# Reading an antibody interface on an Aureispira helix-turn-helix protein

The target is a helix-turn-helix domain-containing protein from an unclassified Aureispira, and the sequence here may be just one domain of it. The binding site spans several helical stretches and a loop between two of them. Our binder is an antibody Fv, made of heavy and light variable domains, with residues numbered sequentially along each chain.

Target: MTANDRVREMMEKLNIKQRDILEKEPRLRQNTLSSNLRDSVWPNGLLAAALSTHWGINLNWVYTGEGAETLQESDKQVQIAYLKQQIEDLASVTD

Starting design: VH: EVQLVESGGNLVQPGGSLRLSCEVSGFDVLFSSMSWVRQAPGQGLEWLSIIQPLGFPEYAESVKDRFTISRPDSKNTLYLQMNSLRAEDTGTYFCARFIPVVTYFFSVWGQGTTVTVSS VL: DIQMTQSPSSLSASVGDRVTITCQASQDIDDFLNWYQQKPGKAPKLLIYGASSLYTGVSSKFSGSGSGTHFTLTISSLQPEDIATYYCQQSYSYPLSFGGGTKVEIK

Structure prediction before any mutation:
């Protein structure tokens, strides 16, 4: 089961539509989201950040399949470090 | 400033093993996507492997089961373990940072380290 | 697996010429296509990401276009510092793959 599979599964479970994500994260491109929901490389960092921030999804679980599906206190440090890296990566693109 | 410095390239006999290192500064390799790409003399670029934050590595079929990408805890260093080396593995090996936001691309490359597999 | 075919494999042009390099994917890759420049003895350098977006610090003489299976890189006015090999690369799915390269020289 891939990280992309886990994203699809959570969107189905939580009734999250693609437009809900794009409204919350307008920097995420429609075609990137669609590709992540088909078969693409690694779920985009903007998608992962949006799912975490707005729906409380545990990114450690998304990427590893381990732990709880929703964010737990024990996972916060790993998730903060990941989100910091996504912000730095975003700055390198938009600069 | 972001820097990637590869090392460990050497002359090695067919069937031998070699471990390449990529020392990273300017970002935390544990929470980044990192890749190895090689280039045979006078030839094009060939993607070999990628390791993502907290995920499983991916490999090109040509090196699957012979090469292992890794980043041991807290060393900020990416490794490529190469076993059962063949003449066609001769080339320059680059490590590169993969950026998975907005879209997907290799933003920063190291200078490369040269591996020669020859009897 | 996705094969990337570049053409031409090499070209020679005069200073000031407009140069166009093409890249074709064996299947639809949307716009997940990047362009890199590699000078002899050096590491590749990103020019264009997402088919058409200019990477930070890269000269606007470079431009990219295309979507789906057919992509182009254009150098608006070739200069001596643009002598290099140019590679396209798809990021649509694993395994990631590069085109065979286009070597650009000055006449």

All structures are computer models, and every effect on binding is predicted from them, not measured. Each step modifies the best design so far and is compared with it.

## Step 1: Heavy Tyr104→Leu and light Asp31→Gly

With heavy Tyr104→Leu and light Asp31→Gly, binding is predicted to be strongly disfavoured. In CDR-H3, Tyr104 hydrogen-bonds to the target's Asn36 and to the backbone of Trp42 and Asn44. In CDR-L1, Asp31 forms a salt bridge with target Arg29 and a hydrogen bond with Asn31.

The variant has no reliable pose. Neither new side chain can make such polar bonds, so either change could be responsible.

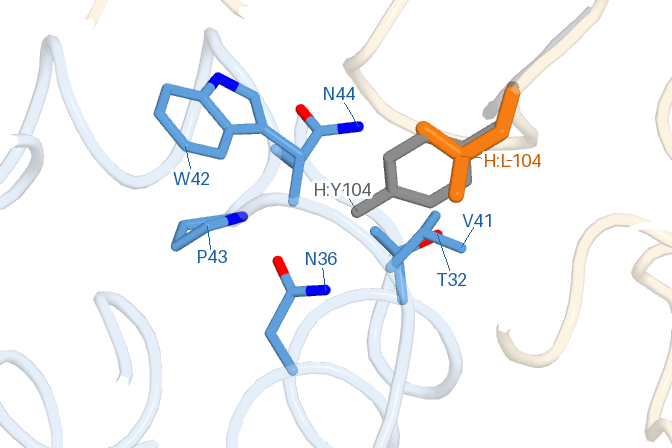
Heavy Tyr104→Leu laid onto the earlier pose, with the old side chain gray, the new one orange, and target residues including Asn36, Trp42 and Asn44 blue. Only one of the repeated predictions is pictured each time, with dashes for its possible hydrogen bonds; the text counts only contacts that most of the models share.

## Step 2: Heavy Gln52→Asn

Carrying heavy Gln52→Asn, the binder is expected to bind worse. This CDR-H2 residue keeps its amide, loses one carbon and still rests against the target's Trp42. Heavy Ile50, heavy Glu58 and light Tyr94 even gain contact with that tryptophan, so the contacts don't explain the decline.

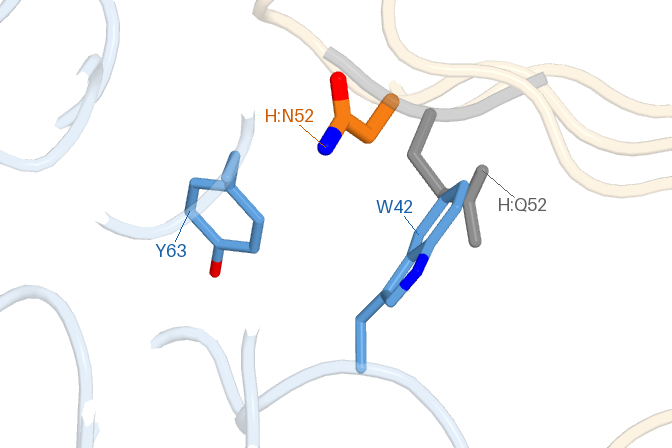
Heavy Gln52→Asn beside target Trp42 and Tyr63.

## Step 3: Heavy Tyr104→Gln and light Tyr49→Ile

Heavy Tyr104→Gln with light Tyr49→Ile is predicted to reduce affinity sharply, and the binder's placement becomes uncertain. Glutamine can hydrogen-bond, but lacks the ring that Tyr104 lays against the target's Val41 and Asn44. Light Tyr49, a framework residue, had covered target Val93. Losing either ring might account for the result.

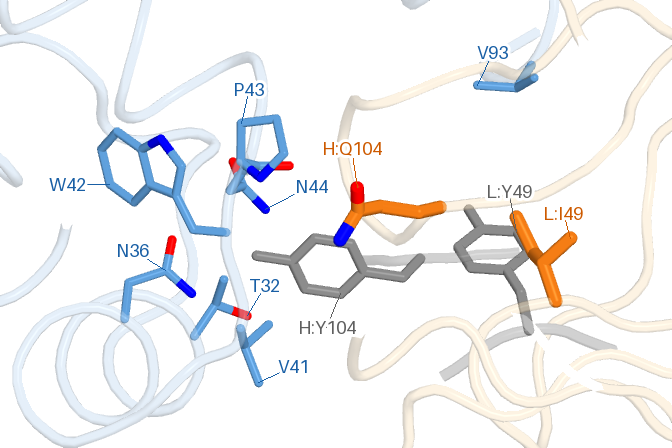
Heavy Tyr104→Gln and light Tyr49→Ile, with target Asn36, Val41, Trp42, Asn44 and Val93.

## Step 4: Heavy Gln52→Pro and Val102→Thr

With heavy Gln52→Pro and Val102→Thr, predicted affinity sinks far below the best design so far. Gln52 had touched the target's Trp42, while Val102 in CDR-H3 had bonded to Thr32 through its backbone. Proline may distort CDR-H2, and threonine puts a hydroxyl near greasy target residues, but no dependable pose emerges to test either idea.

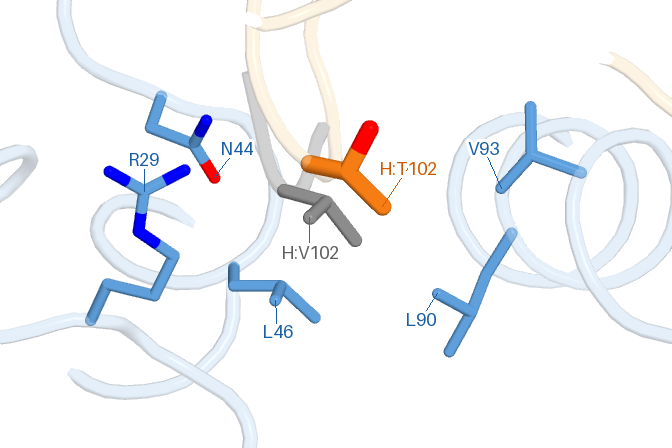
Heavy Val102→Thr near target Arg29, Leu46, Leu90 and Val93.

## Step 5: Heavy Phe98→Ile and light Tyr94→Ser

Under heavy Phe98→Ile and light Tyr94→Ser, the modelled interaction is disfavoured, and its geometry is unresolved. Phe98 has no consistent target contact at this stage, though it may support CDR-H3. Tyr94, in CDR-L3, leans on the target's Val41, and serine offers much less surface. The two effects can't be separated.

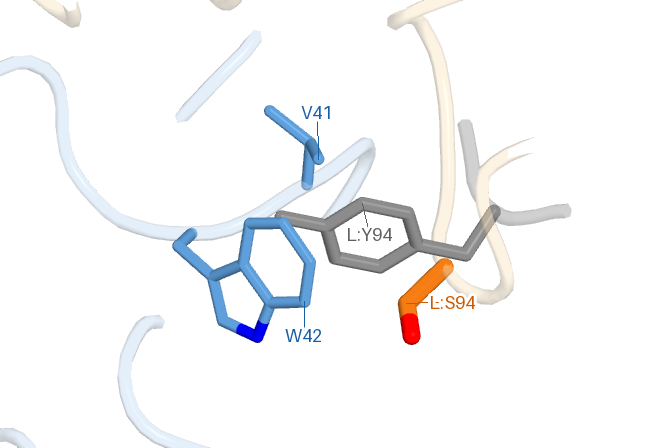
Light Tyr94→Ser beside target Val41 and Trp42.

## Step 6: Heavy Phe31→Leu

The binder carrying heavy Phe31→Leu is predicted to bind less well. In CDR-H1, leucine keeps phenylalanine's contact with the target's Ala81 and adds Gln85, while light Tyr49 gains a hydrogen bond to the Val93 backbone. A flat ring may suit this helix face better, though the contacts themselves give no reason for the loss.

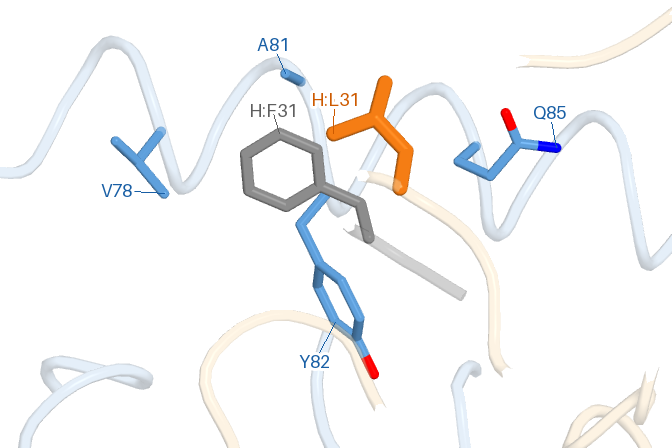
Heavy Phe31→Leu with target Val78, Ala81, Tyr82 and Gln85.

## Step 7: Heavy Arg97→Lys

Heavy Arg97→Lys comes out as roughly neutral for computed affinity. Lysine preserves the salt bridge from the base of CDR-H3 to the target's Asp89, and heavy Phe31 picks up Val78. Either positive side chain seems to serve. With no clear gain, arginine stays.

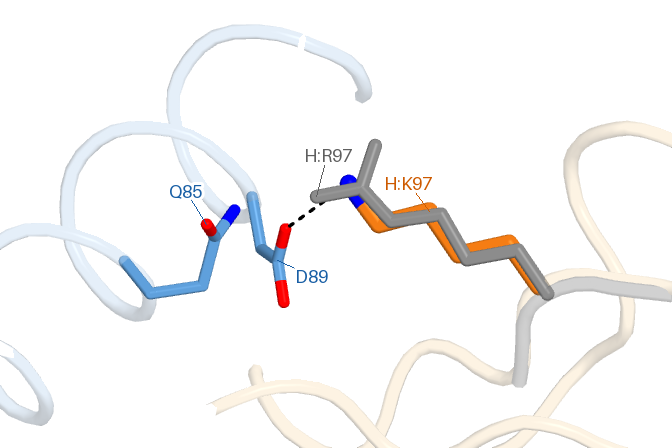
Heavy Arg97→Lys with target Gln85 and Asp89.

## Step 8: Heavy Val101→Trp

The heavy Val101→Trp variant's predicted affinity falls steeply. Val101, in CDR-H3, nestles among the target's Gly45, Gln86, Asp89 and Leu90. The model cannot place the variant convincingly, and the likeliest explanation is that a space suited to valine has no room for tryptophan's double ring.

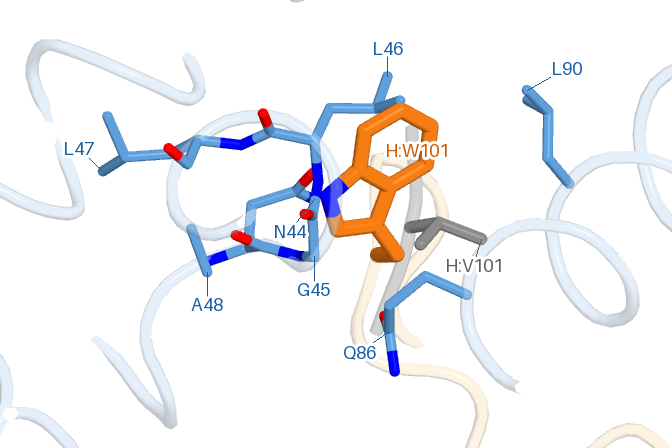
Heavy Val101→Trp laid onto the earlier pose, among target Gly45, Leu46, Gln86 and Leu90.

## Step 9: Heavy Pro53→Ile and Val102→Trp

With heavy Pro53→Ile and Val102→Trp, the interaction is expected to be heavily disfavoured, and no trustworthy pose is found. Pro53 had sat against the target's Tyr82, and its ring restrains CDR-H2. Tryptophan adds considerable bulk where Val102's backbone had bonded to target Thr32. A looser loop, crowding or both could be involved.

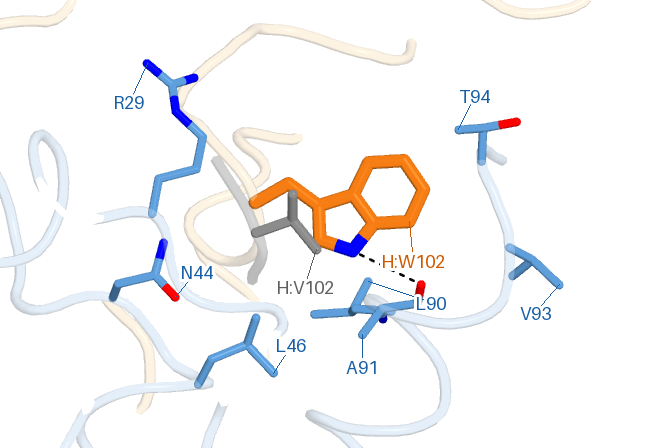
Heavy Val102→Trp near target Arg29, Leu46, Leu90 and Val93.

## Step 10: Heavy Val101→Ile and light Asp30→Leu

Carrying heavy Val101→Ile and light Asp30→Leu, the design is predicted to bind worse. Isoleucine adds one carbon in the apparently snug space by the target's Gly45 and Leu90. Leucine cannot reproduce Asp30's salt bridge to Arg38 or its hydrogen bond to Ser35. The pose is uncertain, and this pairing can't tell us whether isoleucine alone would fit.

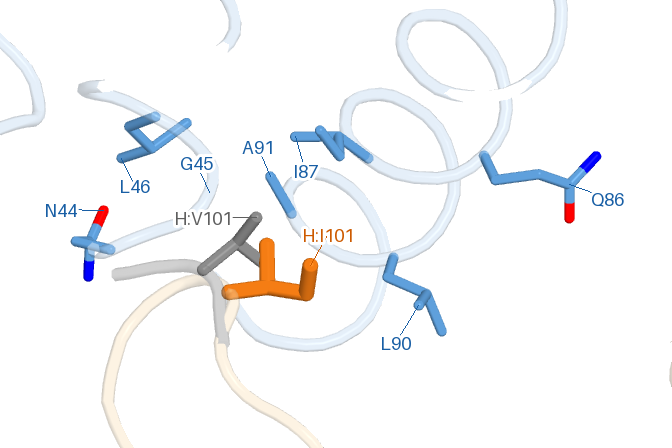
Heavy Val101→Ile among target Gly45, Leu46, Gln86 and Leu90.

## Step 11: Heavy Val102→Tyr

Heavy Val102→Tyr lowers the predicted affinity. The new ring reaches the target's Arg29 and Val93, but the backbone hydrogen bond to Thr32 disappears. Accommodating the larger side chain probably shifts the loop, at a cost the new contacts don't repay.

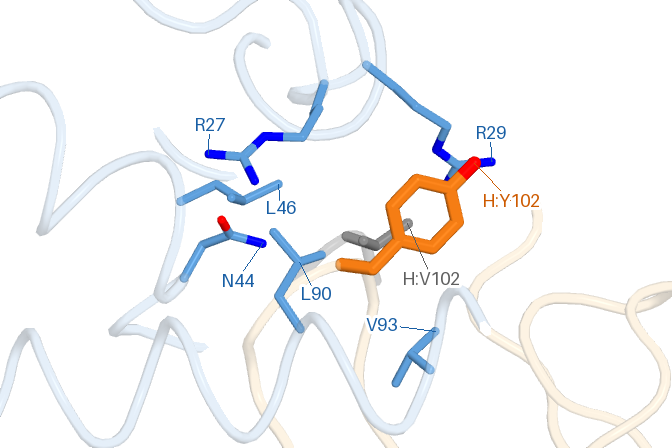
Heavy Val102→Tyr with target Arg29, Leu90 and Val93.

## Step 12: Heavy Leu54→Phe and light Tyr94→Leu

With heavy Leu54→Phe and light Tyr94→Leu, predicted affinity rises above the best design so far. In CDR-H2, Leu54 had reached only the target's Val78. Phenylalanine keeps that contact and extends to Leu59, Asn60, Tyr63 and Tyr82, a largely hydrophobic and aromatic patch well suited to a ring.

Light Leu94 gives up Val41 and merely grazes Trp42, while heavy Gln52 gains a hydrogen bond to Trp42. Phe54 looks like the main contributor, though this step cannot establish that. Both changes are carried forward.

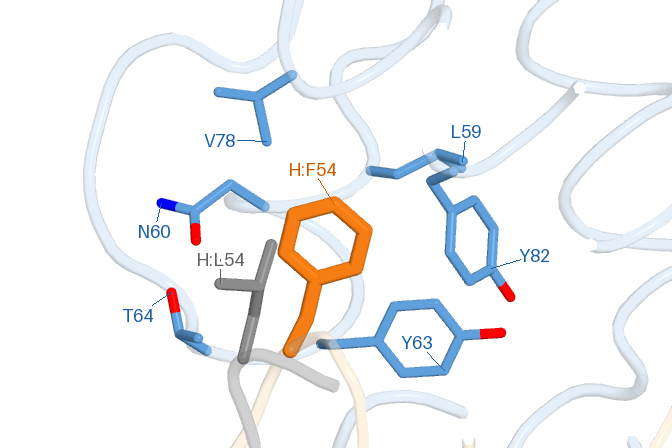
Heavy Leu54→Phe with target Leu59, Asn60, Tyr63, Val78 and Tyr82.

## Step 13: Heavy Pro100→Asp

Under heavy Pro100→Asp, the modelled interaction is favoured. Proline had held the target's Asn44 and Gly45 through CDR-H3 backbone hydrogen bonds. Aspartate retains these, settles against Trp42 and hydrogen-bonds to it, presumably accepting from the indole NH.

Heavy Gln52 loses its own bond to Trp42, so the tryptophan effectively switches partners. The carboxylate may be the better acceptor. This variant becomes the best design so far.

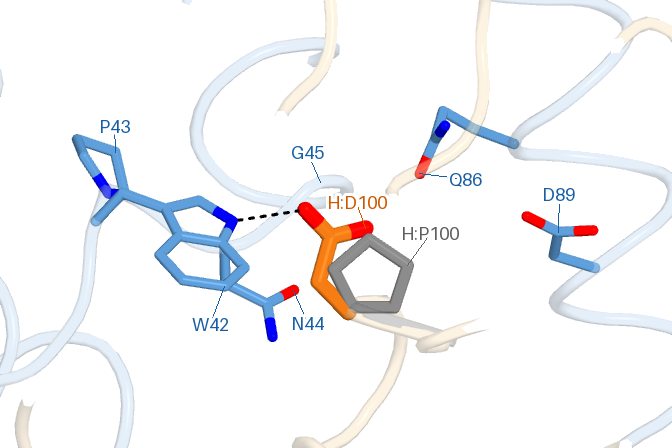
Heavy Pro100→Asp beside target Trp42, Asn44 and Gly45.

## Step 14: Heavy Tyr104→Pro

Carrying heavy Tyr104→Pro, the binder is predicted to bind far worse. Proline makes no lasting target contact, giving up tyrosine's hydrogen bonds and its fit against Val41, Trp42 and Asn44. Heavy Asp100 also shifts its packing from Trp42 to Asn44, and light Asp31 loses its bond to Asn31.

Proline may bend the loop too, but steps 1 and 3 fit a shared explanation: this position needs both a ring and a polar tip.

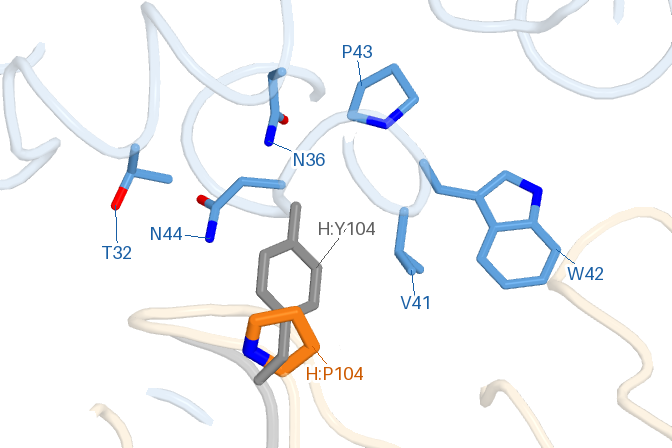
Heavy Tyr104→Pro with target Asn36, Val41, Trp42 and Asn44.

## Step 15: Heavy Asp100→Gly and light Ser93→Ile

Heavy Asp100→Gly with light Ser93→Ile brings a large predicted drop in affinity. Glycine loses the bonds to the target's Trp42, Asn44 and Gly45 and only brushes Gln86. In CDR-L3, Ile93 skims Val41, as serine did, along with Asp39.

Heavy Phe54 gains Thr64, but heavy Val102 loses Thr32, light Asp30 loses its Arg38 salt bridge, and light Phe32 leaves Ser35. Since proline and aspartate both supported the backbone bonds, glycine's flexibility is a plausible cause, although Ile93 may contribute.

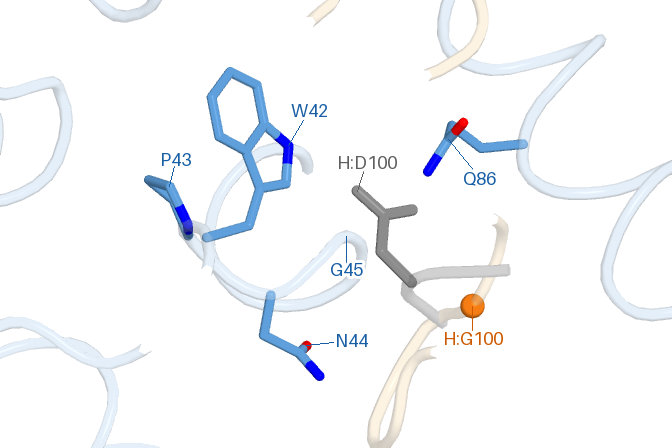
Heavy Asp100→Gly beside target Trp42, Asn44, Gly45 and Gln86.

## Step 16: Heavy Phe54→Leu

With heavy Phe54→Leu, expected affinity sinks far below the best design so far, and the pose is no longer reliable. This reversal keeps light Leu94 and heavy Asp100, so it isolates Phe54's value in this design. Leucine apparently cannot fill the patch between the target's Leu59, Tyr63 and Tyr82 as the ring does.

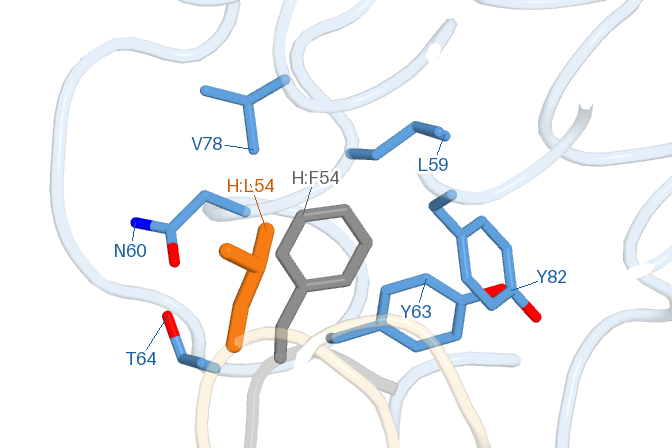
Heavy Phe54→Leu with target Leu59, Asn60, Tyr63, Val78 and Tyr82.

## The final design

The overall best comes from step 13 and carries heavy Leu54→Phe, heavy Pro100→Asp and light Tyr94→Leu. It is predicted to bind far better than the start, with a confidently modelled interface.

Final design: VH: EVQLVESGGNLVQPGGSLRLSCEVSGFDVLFSSMSWVRQAPGQGLEWLSIIQPFGFPEYAESVKDRFTISRPDSKNTLYLQMNSLRAEDTGTYFCARFIDVVTYFFSVWGQGTTVTVSS VL: DIQMTQSPSSLSASVGDRVTITCQASQDIDDFLNWYQQKPGKAPKLLIYGASSLYTGVSSKFSGSGSGTHFTLTISSLQPEDIATYYCQQSYSLPLSFGGGTKVEIK

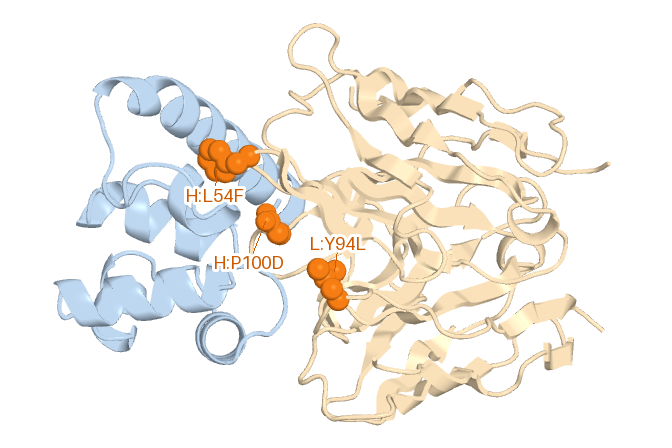
The final complex, with the target pale blue, the binder pale orange and side chains that differ from the start as orange spheres.

## What this target wants

The predictions favour an aromatic ring at heavy 54, filling the target's Leu59, Tyr63, Val78 and Tyr82 patch. They also favour a CDR-H3 that grips the Trp42 to Gly45 stretch, with tyrosine at heavy 104 and aspartate at heavy 100 supplying hydrogen bonds and close packing.

Compact valines suit heavy 101 and 102, and either arginine or lysine at heavy 97 pairs with target Asp89. Phenylalanine is preferred over leucine at heavy 31, and glutamine over asparagine at heavy 52. Light Asp30 and Asp31 complement the target's Arg38 and Arg29 and look worth keeping, though neither was changed alone. Light Leu94's own contribution remains unknown.

The models argue against bulky rings at heavy 101 or 102, removing the rings at heavy 54 or 104, and, more tentatively, glycine at heavy 100. Extra contacts alone are no guarantee: the predicted gains come where a side chain matches the target's local chemistry while the CDR-H3 backbone bonds stay intact.